The target is a cyanobacterial P-II family nitrogen regulator. The site is an exposed edge of its beta sheet, together with the neighbouring sheet face and a loop. Our binder is a 70-residue minibinder. All structures and binding effects here are computed and would need confirming by experiment.

Target sequence: MKLITVIVRPTAVSRLASALRRARVSGVTVSKVEGFGSEHLAADVDLFGRLNPRAKIEVAVNPDELQPIVEMVKEALSKPGKDSGGMMFISDLDEAIRIPRSS

Starting binder: MRFARKRINLPEPTEEKVARIIREFAEYIRENKFPGGILLLDKDRGTIDIYFLLDENGEVDFSPFIERLN

Modelled complex:
């Protein structure tokens, strides 16, 4: 299985999470984090040690689902506006085990 | 683009500790000429995730970076 991790502005969470649920992904987790991106580091050495609010969205997908979900995430974050953009990481998962609800 | 990720435990992230980690992170990216990186603090879990972005044949050794944080 694959883990998709997307780092976005908080304003993008609702749209992205809704899109992922409509695509029938079995689980989406959203975490509140504070983040720092490196684009300024490539150009400048002076930093004010500040983090910005970010959301981390994680979804586990089967390998055959990966490409459609990646394209959907790219499309959702490419729309113009304050909630555009982000970073997507794709990593391997050794195992994912479903624990059914007992009730 | 490739990346490398390491999670660091930081159960009590004071502003001073966080500012130092950001500075060391920035300096490490510059010294190694990485294309970029992302640093994520999760206060609820008490962790920092460090992502270094890498060129197609790039490698990273986290050990020297971790030692700077001590």
């Amino acid at each position: 299985m694959k883990l998709i991790t997307v780092i976005v502005r908080p304003t993008a969470v609702s749209r992205l999470a809704s899109a992922l649920r409509r695509a029938r992904v079995s689980g989406v987790t959203v975490s509140k984090v504070e983040g720092f991106g490196s684009e300024h580091l490539a150009a400048d050495v002076d930093l004010f040690g500040r983090l910005n609010p970010r959301a981390k969205i994680e979804v586990a997908v089967n390998p055959d689902e990966l490409q459609p979900i990646v394209e959907m995430v790219k499309e959702a974050l490419s729309k113009p506006g304050k909630d555009s953009g982000g970073m997507m990481f794709i990593s391997d998962l050794d195992e994912a085990i479903r624990i059914p609800r007992s009730s | 683009m490739r990346f490398a990720r390491k999670r660091i435990n930081l159960p009590e992230p004071t502003e001073e500790k966080v500012a130092r980690i950001i500075r060391e992170f920035a300096e490490y990216i510059r010294e190694n000429k990485f294309p970029g990186g992302i640093l994520l603090l999760d206060k609820d879990r008490g962790t920092i995730d460090i992502y270094f972005l890498l060129d197609e044949n790039g490698e990273v050794d986290f050990s020297p970076f971790i030692e700077r944080l001590n």

The binder's second strand pairs with the target's edge at Glu34, Phe36 and Ser38, while its first helix lies against target Phe36 and the loop beyond. Each variant mutates the incumbent, the best binder so far, which is initially the starting design.

We begin with D42L, replacing a second-strand aspartate that rests against target Val33. The predicted effect on affinity is detrimental. Leucine only grazes target Val33 and Lys56, so the extra hydrophobic surface apparently finds little to bury.

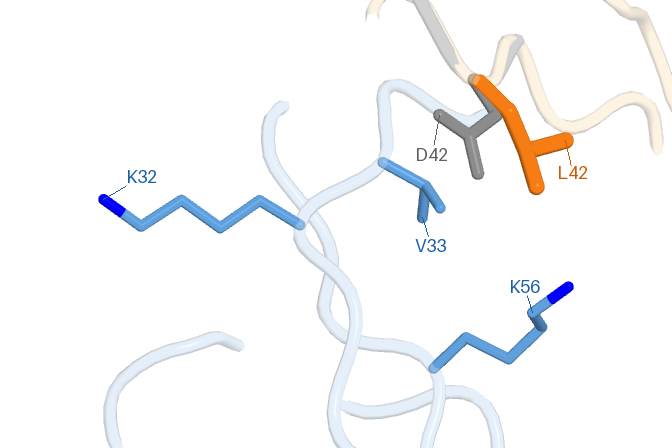
D42L near target Lys32, Val33 and Lys56, with the old side chain gray, the new one orange and target residues blue. Throughout, dashed lines are the polar contacts of just the one model drawn; a bond that most other predictions lack is treated as absent in the text.

In F3L/I22N/D42W, binder Phe3 starts against target Phe89 and Ile90, Ile22 against target Phe36, Gly49 and Leu51, and Asp42 against target Val33. The computed verdict is greatly reduced binding. No reliable complex emerges, and no single mutation can be blamed.

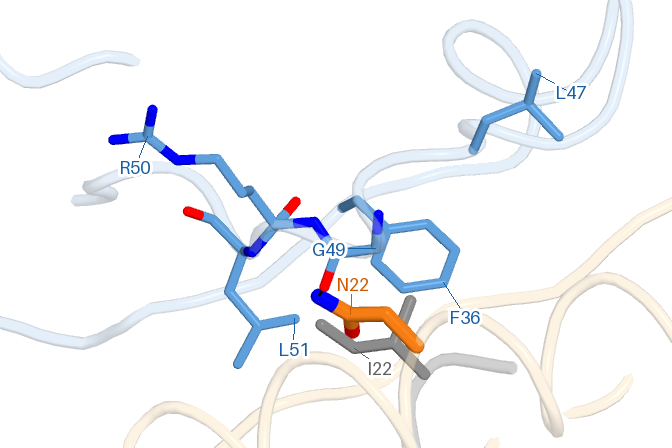
I22N with target Phe36, Gly49, Arg50 and Leu51.

F3Y/F25L/I29A changes binder Phe3 and the helix residues Phe25 and Ile29, which touch target Phe36 and Leu41 respectively. The modelled binder holds the target more loosely. Tyrosine keeps the ring contacts and hydrogen-bonds to the target's Ile90 backbone, but both smaller helix residues largely lose touch, which may outweigh that gain.

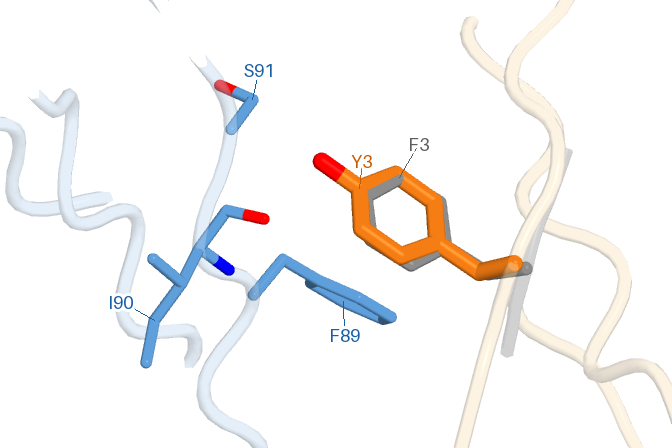
F3Y beside target Phe89, Ile90 and Ser91.

I22S/L39R/L40D alters binder Ile22 and the pairing strand, where Leu39 bonds through its backbone to target Phe36 and Leu40 touches target Ile7. The predicted interaction is severely weakened. The binder finds no dependable placement, plausibly because charges enter a hydrophobic interface.

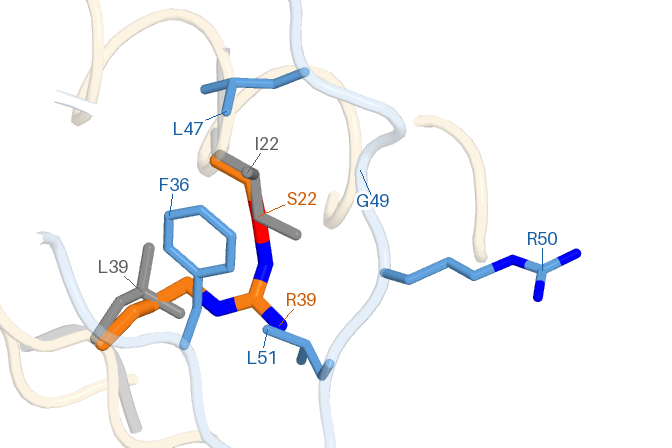
L39R and I22S, laid onto the earlier design's pose, near target Phe36, Gly49 and Leu51.

D49P/Y51R/L53K rewrites the third strand. Binder Asp49 forms a salt bridge with target Lys56, Tyr51 touches target Phe89, and Leu53 touches target Met87 and Phe89. Introducing these mutations is expected to lower binding sharply. The pose becomes uncertain; proline may disrupt the strand, and positive charges are poor partners for an oily patch.

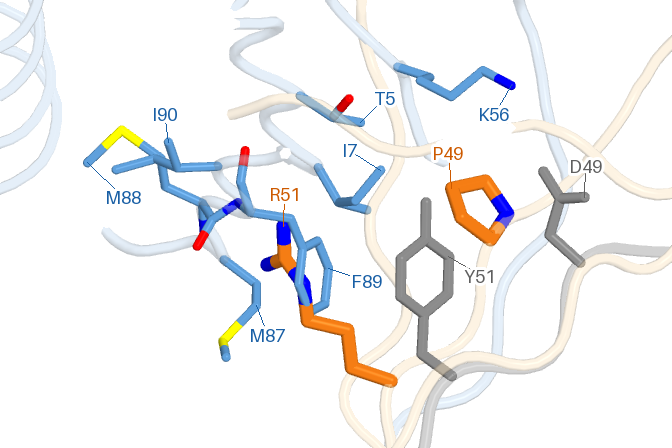
D49P and Y51R, laid onto the earlier design's pose, near target Lys56, Met87 and Phe89.

F3L alone tests the first-strand ring lying against target Phe89 and Ile90. The predicted effect on affinity is strongly detrimental. Leucine reaches only Phe89, and binder Leu53 loses its own contact with that residue, suggesting that the ring helps organize the cluster.

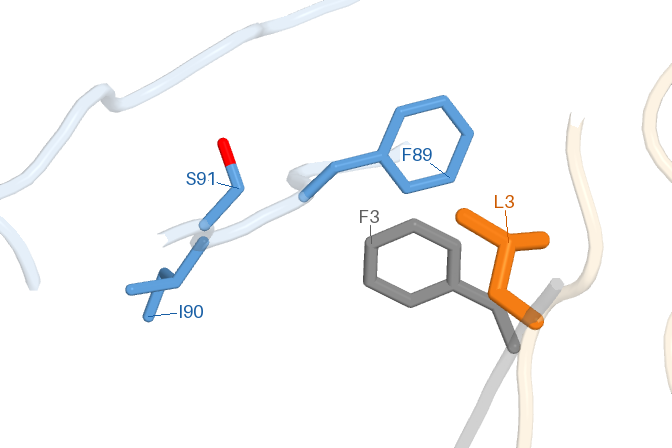
F3L beside target Phe89, Ile90 and Ser91.

L39M changes the side chain at the backbone pairing with target Phe36. The computed verdict is essentially unchanged binding, so the incumbent stays. Methionine keeps the pairing and adds side-chain contact with Phe36; a flexible hydrophobic chain seems to fit about as well as leucine.

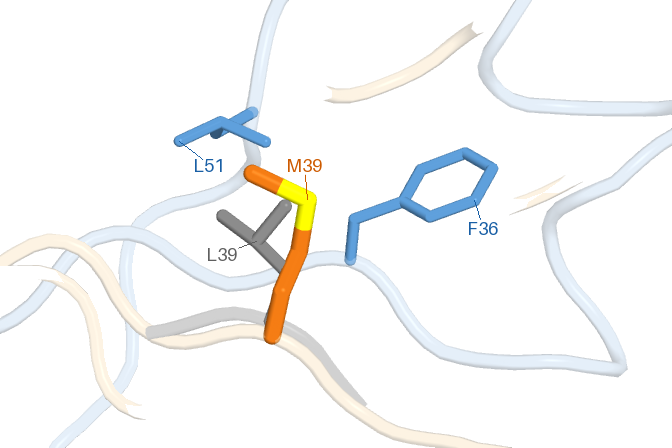
M39 of the L39M variant beside target Phe36 and Leu51.

L53I rebranches the third-strand residue touching target Met87 and Phe89. The modelled binder holds the target about as before, and the mutation is not kept. Isoleucine retains only Met87, so the Phe89 contact from this position looks dispensable.

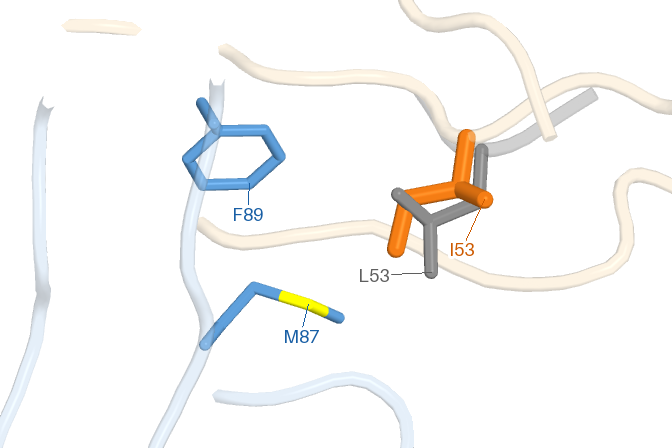
L53I with target Met87 and Phe89.

L39W puts a large ring on the strand residue paired with target Phe36. The predicted interaction is weakened. Tryptophan reaches target Gly35 and Leu51, but binder Ile22 loses target Gly49 and Leu51, and Phe25 loses target Phe36. The ring probably crowds the helix away.

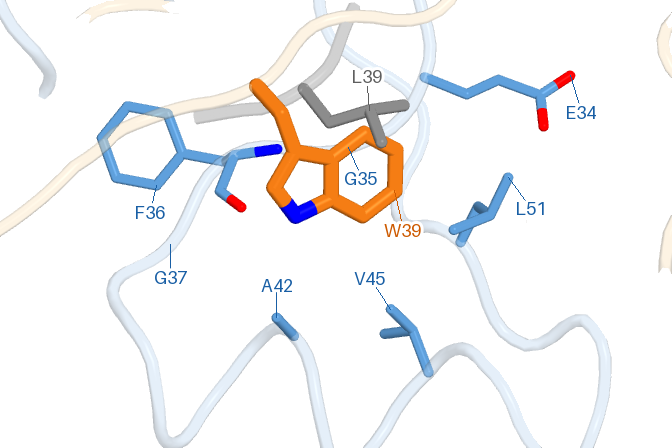
L39W among target Gly35, Phe36 and Leu51.

In R30D/I38L/L40F, helix residue Arg30 has no stable target partner, Ile38 touches target Met87 and Phe89, and Leu40 touches target Ile7. Introducing the set is expected to lower binding greatly. Leu38 keeps the same partners and Phe40 adds target Val33 and Gly35, while binder Leu41 loses side-chain contact with target Glu34, and Leu53 with target Phe89. Bulk may distort the pairing, though no mutation is isolated.

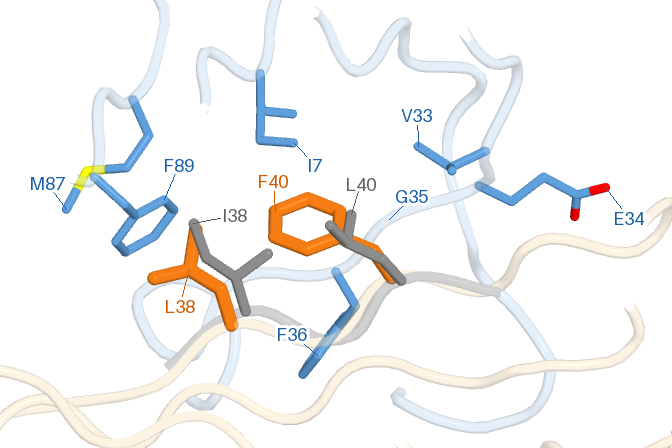
L40F and I38L with target Ile7, Val33, Gly35, Met87 and Phe89.

F3W/L41R/K43Y changes binder Phe3 and the end of the pairing strand. There, binder Leu41 backbone-bonds to target Glu34 and touches it and Leu51, while the loop residue Lys43 forms a salt bridge with Glu34. The predicted effect on affinity is severely detrimental. No credible pose remains; losing the bridge and charging a hydrophobic position could both contribute.

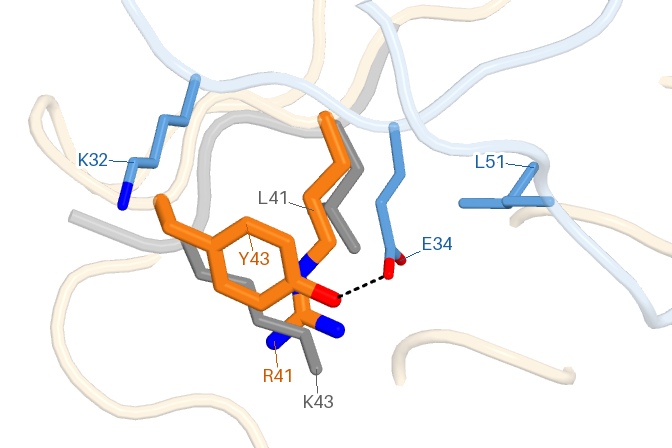
L41R and K43Y near target Lys32, Glu34 and Leu51.

I29L alters the helix residue resting on target Leu41. The computed verdict is little change in binding, and the incumbent stands. Leucine gives up that contact and merely brushes target Ser38, suggesting a forgiving position.

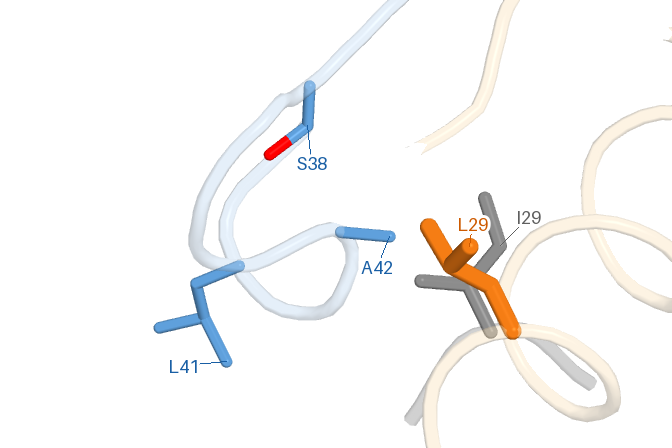
I29L near target Ser38, Leu41 and Ala42.

L39R now appears alone, at the position paired with target Phe36. The modelled binder holds the target far more loosely, with no trustworthy pose. Arginine here thus suffices to spoil the prediction, probably because its charge sits poorly beside target Phe36 and Leu51.

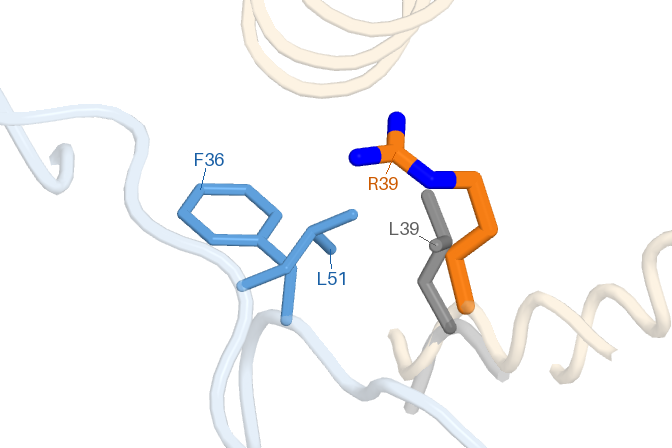
L39R beside target Phe36 and Leu51.

L41K/K43Y/L53D replaces binder Leu41 and Lys43, both partners of target Glu34, and Leu53, which lies against target Met87 and Phe89. The predicted interaction is drastically weakened. The complex cannot be placed with confidence, and the likely liabilities are again a lost salt bridge and charges at hydrophobic positions.

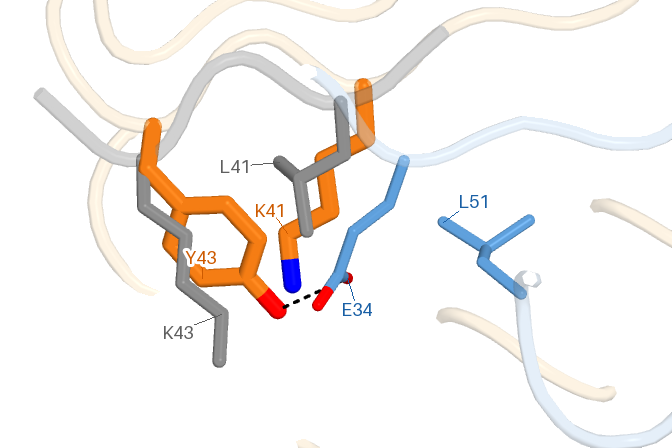
L41K and K43Y with target Glu34 and Leu51.

F25I/R30W/L39F changes binder Phe25 and Leu39, both engaged with target Phe36, and the unengaged Arg30. Introducing them is expected to lower binding steeply. Without a reliable pose, we can only suspect that the fit around Phe36 is upset.

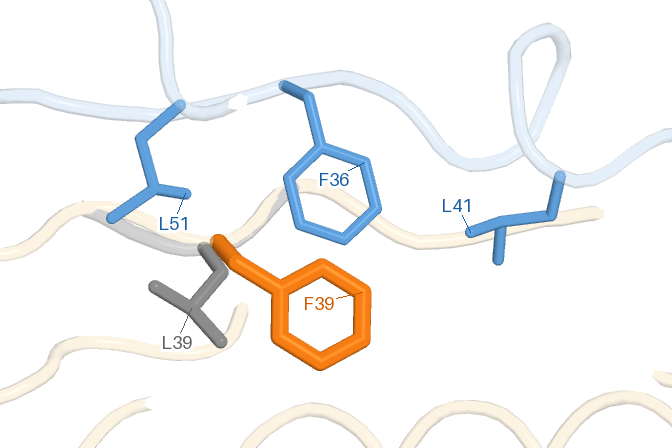
L39F among target Phe36, Leu41 and Leu51.

In A26V/L40I/D55P, helix residue Ala26 only skims target Leu41, Leu40 touches target Ile7, and loop residue Asp55 has no steady partner. The predicted effect on affinity is beneficial, and this variant becomes the incumbent. Val26 meets target Phe36 and Leu41, Ile40 adds target Val33, and Pro55 stays clear of the target. Binder Ile38 trades target Met87 for Ile7 and Gly37, and Leu53 loses target Phe89. Modest branched side chains may fill gaps, but the credit belongs to the set.

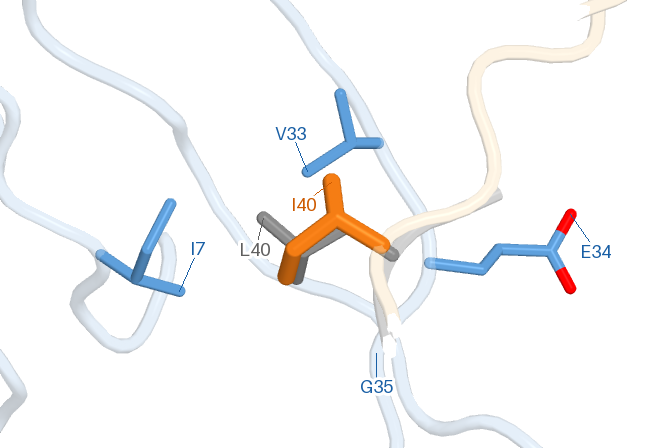
L40I with target Ile7, Val33, Glu34 and Gly35.

I22Q puts an amide on the helix position touching target Phe36, Gly49 and Leu51. The computed verdict is improved binding, and the mutation is carried forward. Glutamine retains Phe36 and Leu51, adds target Phe48, and hydrogen-bonds to the target backbone at Gly49 and Arg50. It seems long enough to pack and still satisfy its polar tip, a reach that the asparagine and serine tried earlier in combinations lack.

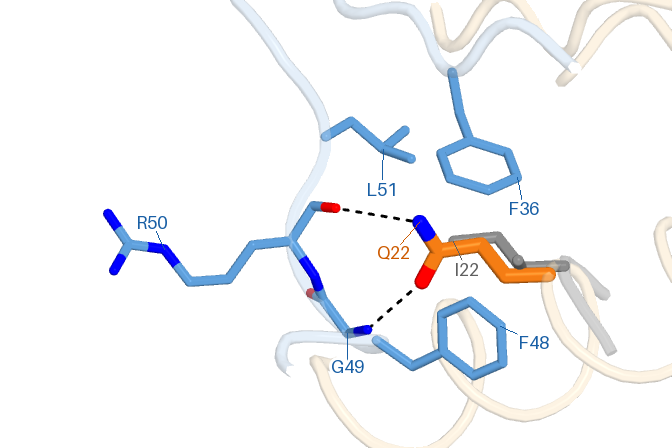
I22Q with target Phe36, Phe48, Gly49, Arg50 and Leu51.

L39F is tested alone on this incumbent, whose Leu39 both pairs with target Phe36 and touches its side chain. The modelled binder holds the target more loosely. The ring adds target Leu51, but binder Val18 loses target Gly49 and Leu51, and Gln22 loses its bond to target Arg50. As with tryptophan, bulk appears to displace the helix.

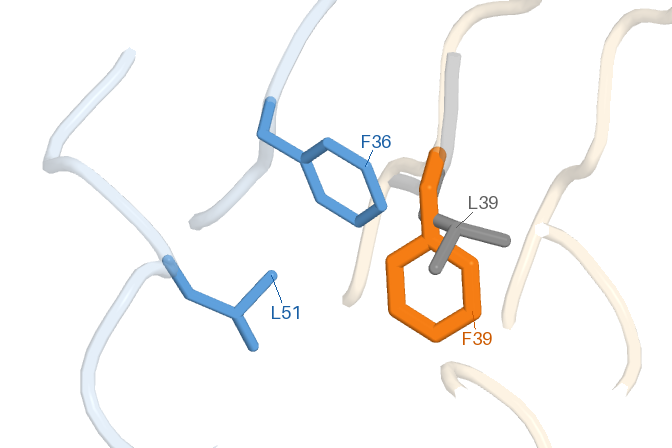
L39F beside target Phe36 and Leu51.

F3G removes the ring, which in this incumbent touches only target Phe89. The predicted interaction is weakened. Glycine makes no lasting contact, and binder Leu53 loses target Met87, again suggesting that Phe3 supports its neighbours.

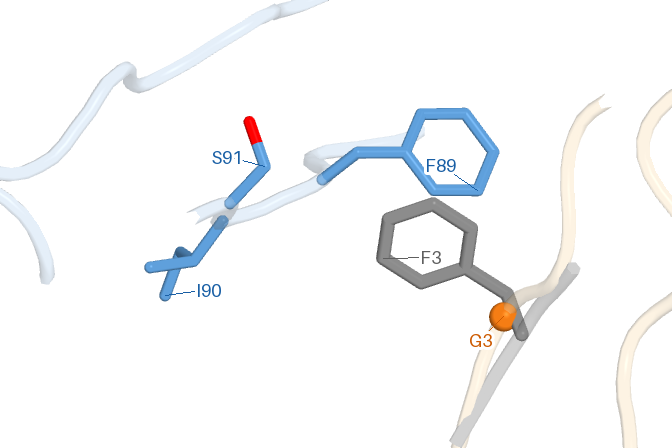
F3G near target Phe89, Ile90 and Ser91.

The best design overall carries I22Q/A26V/L40I/D55P. It is predicted to bind better than the starting design, with a confidently modelled interface.

Final binder: MRFARKRINLPEPTEEKVARIQREFVEYIRENKFPGGILILDKDRGTIDIYFLLPENGEVDFSPFIERLN

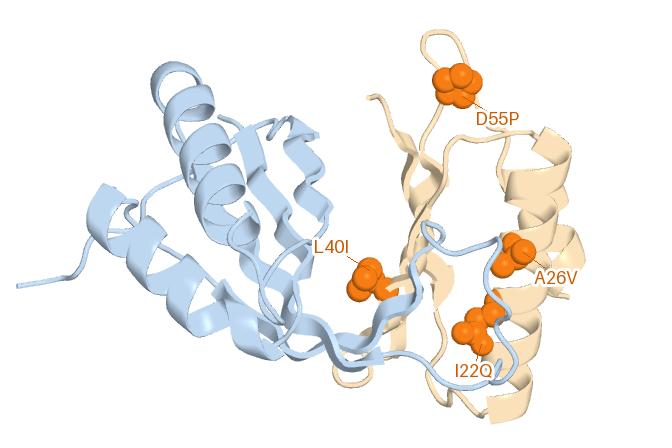
The final complex, with the target pale blue, the binder pale orange and the side chains changed from the start as orange spheres.

What does this target want? The predictions favor a strand paired along target Glu34, Phe36 and Ser38, bearing moderate hydrophobic side chains: leucine or methionine at binder position 39, isoleucine at 38 and 40, and leucine at 41. They favor phenylalanine at binder position 3 against target Phe89, with Tyr51 alongside and leucine or isoleucine at 53 against target Met87. Binder Asp42 is preferred to leucine, and Lys43 keeps its salt bridge to target Glu34, although its value is never isolated.

On the helix, the clearest predicted gain is binder Gln22, bonding to the target's loop backbone. Phe25 and Val26 cover target Phe36 in the best model, and position 29 accepts isoleucine or leucine. The predictions disfavor shrinking binder Phe3, placing arginine or an aromatic ring at 39, and combinations that bring charges into the hydrophobic contacts. Extra contact at one position is a poor bargain when it costs the helix its hold on the target.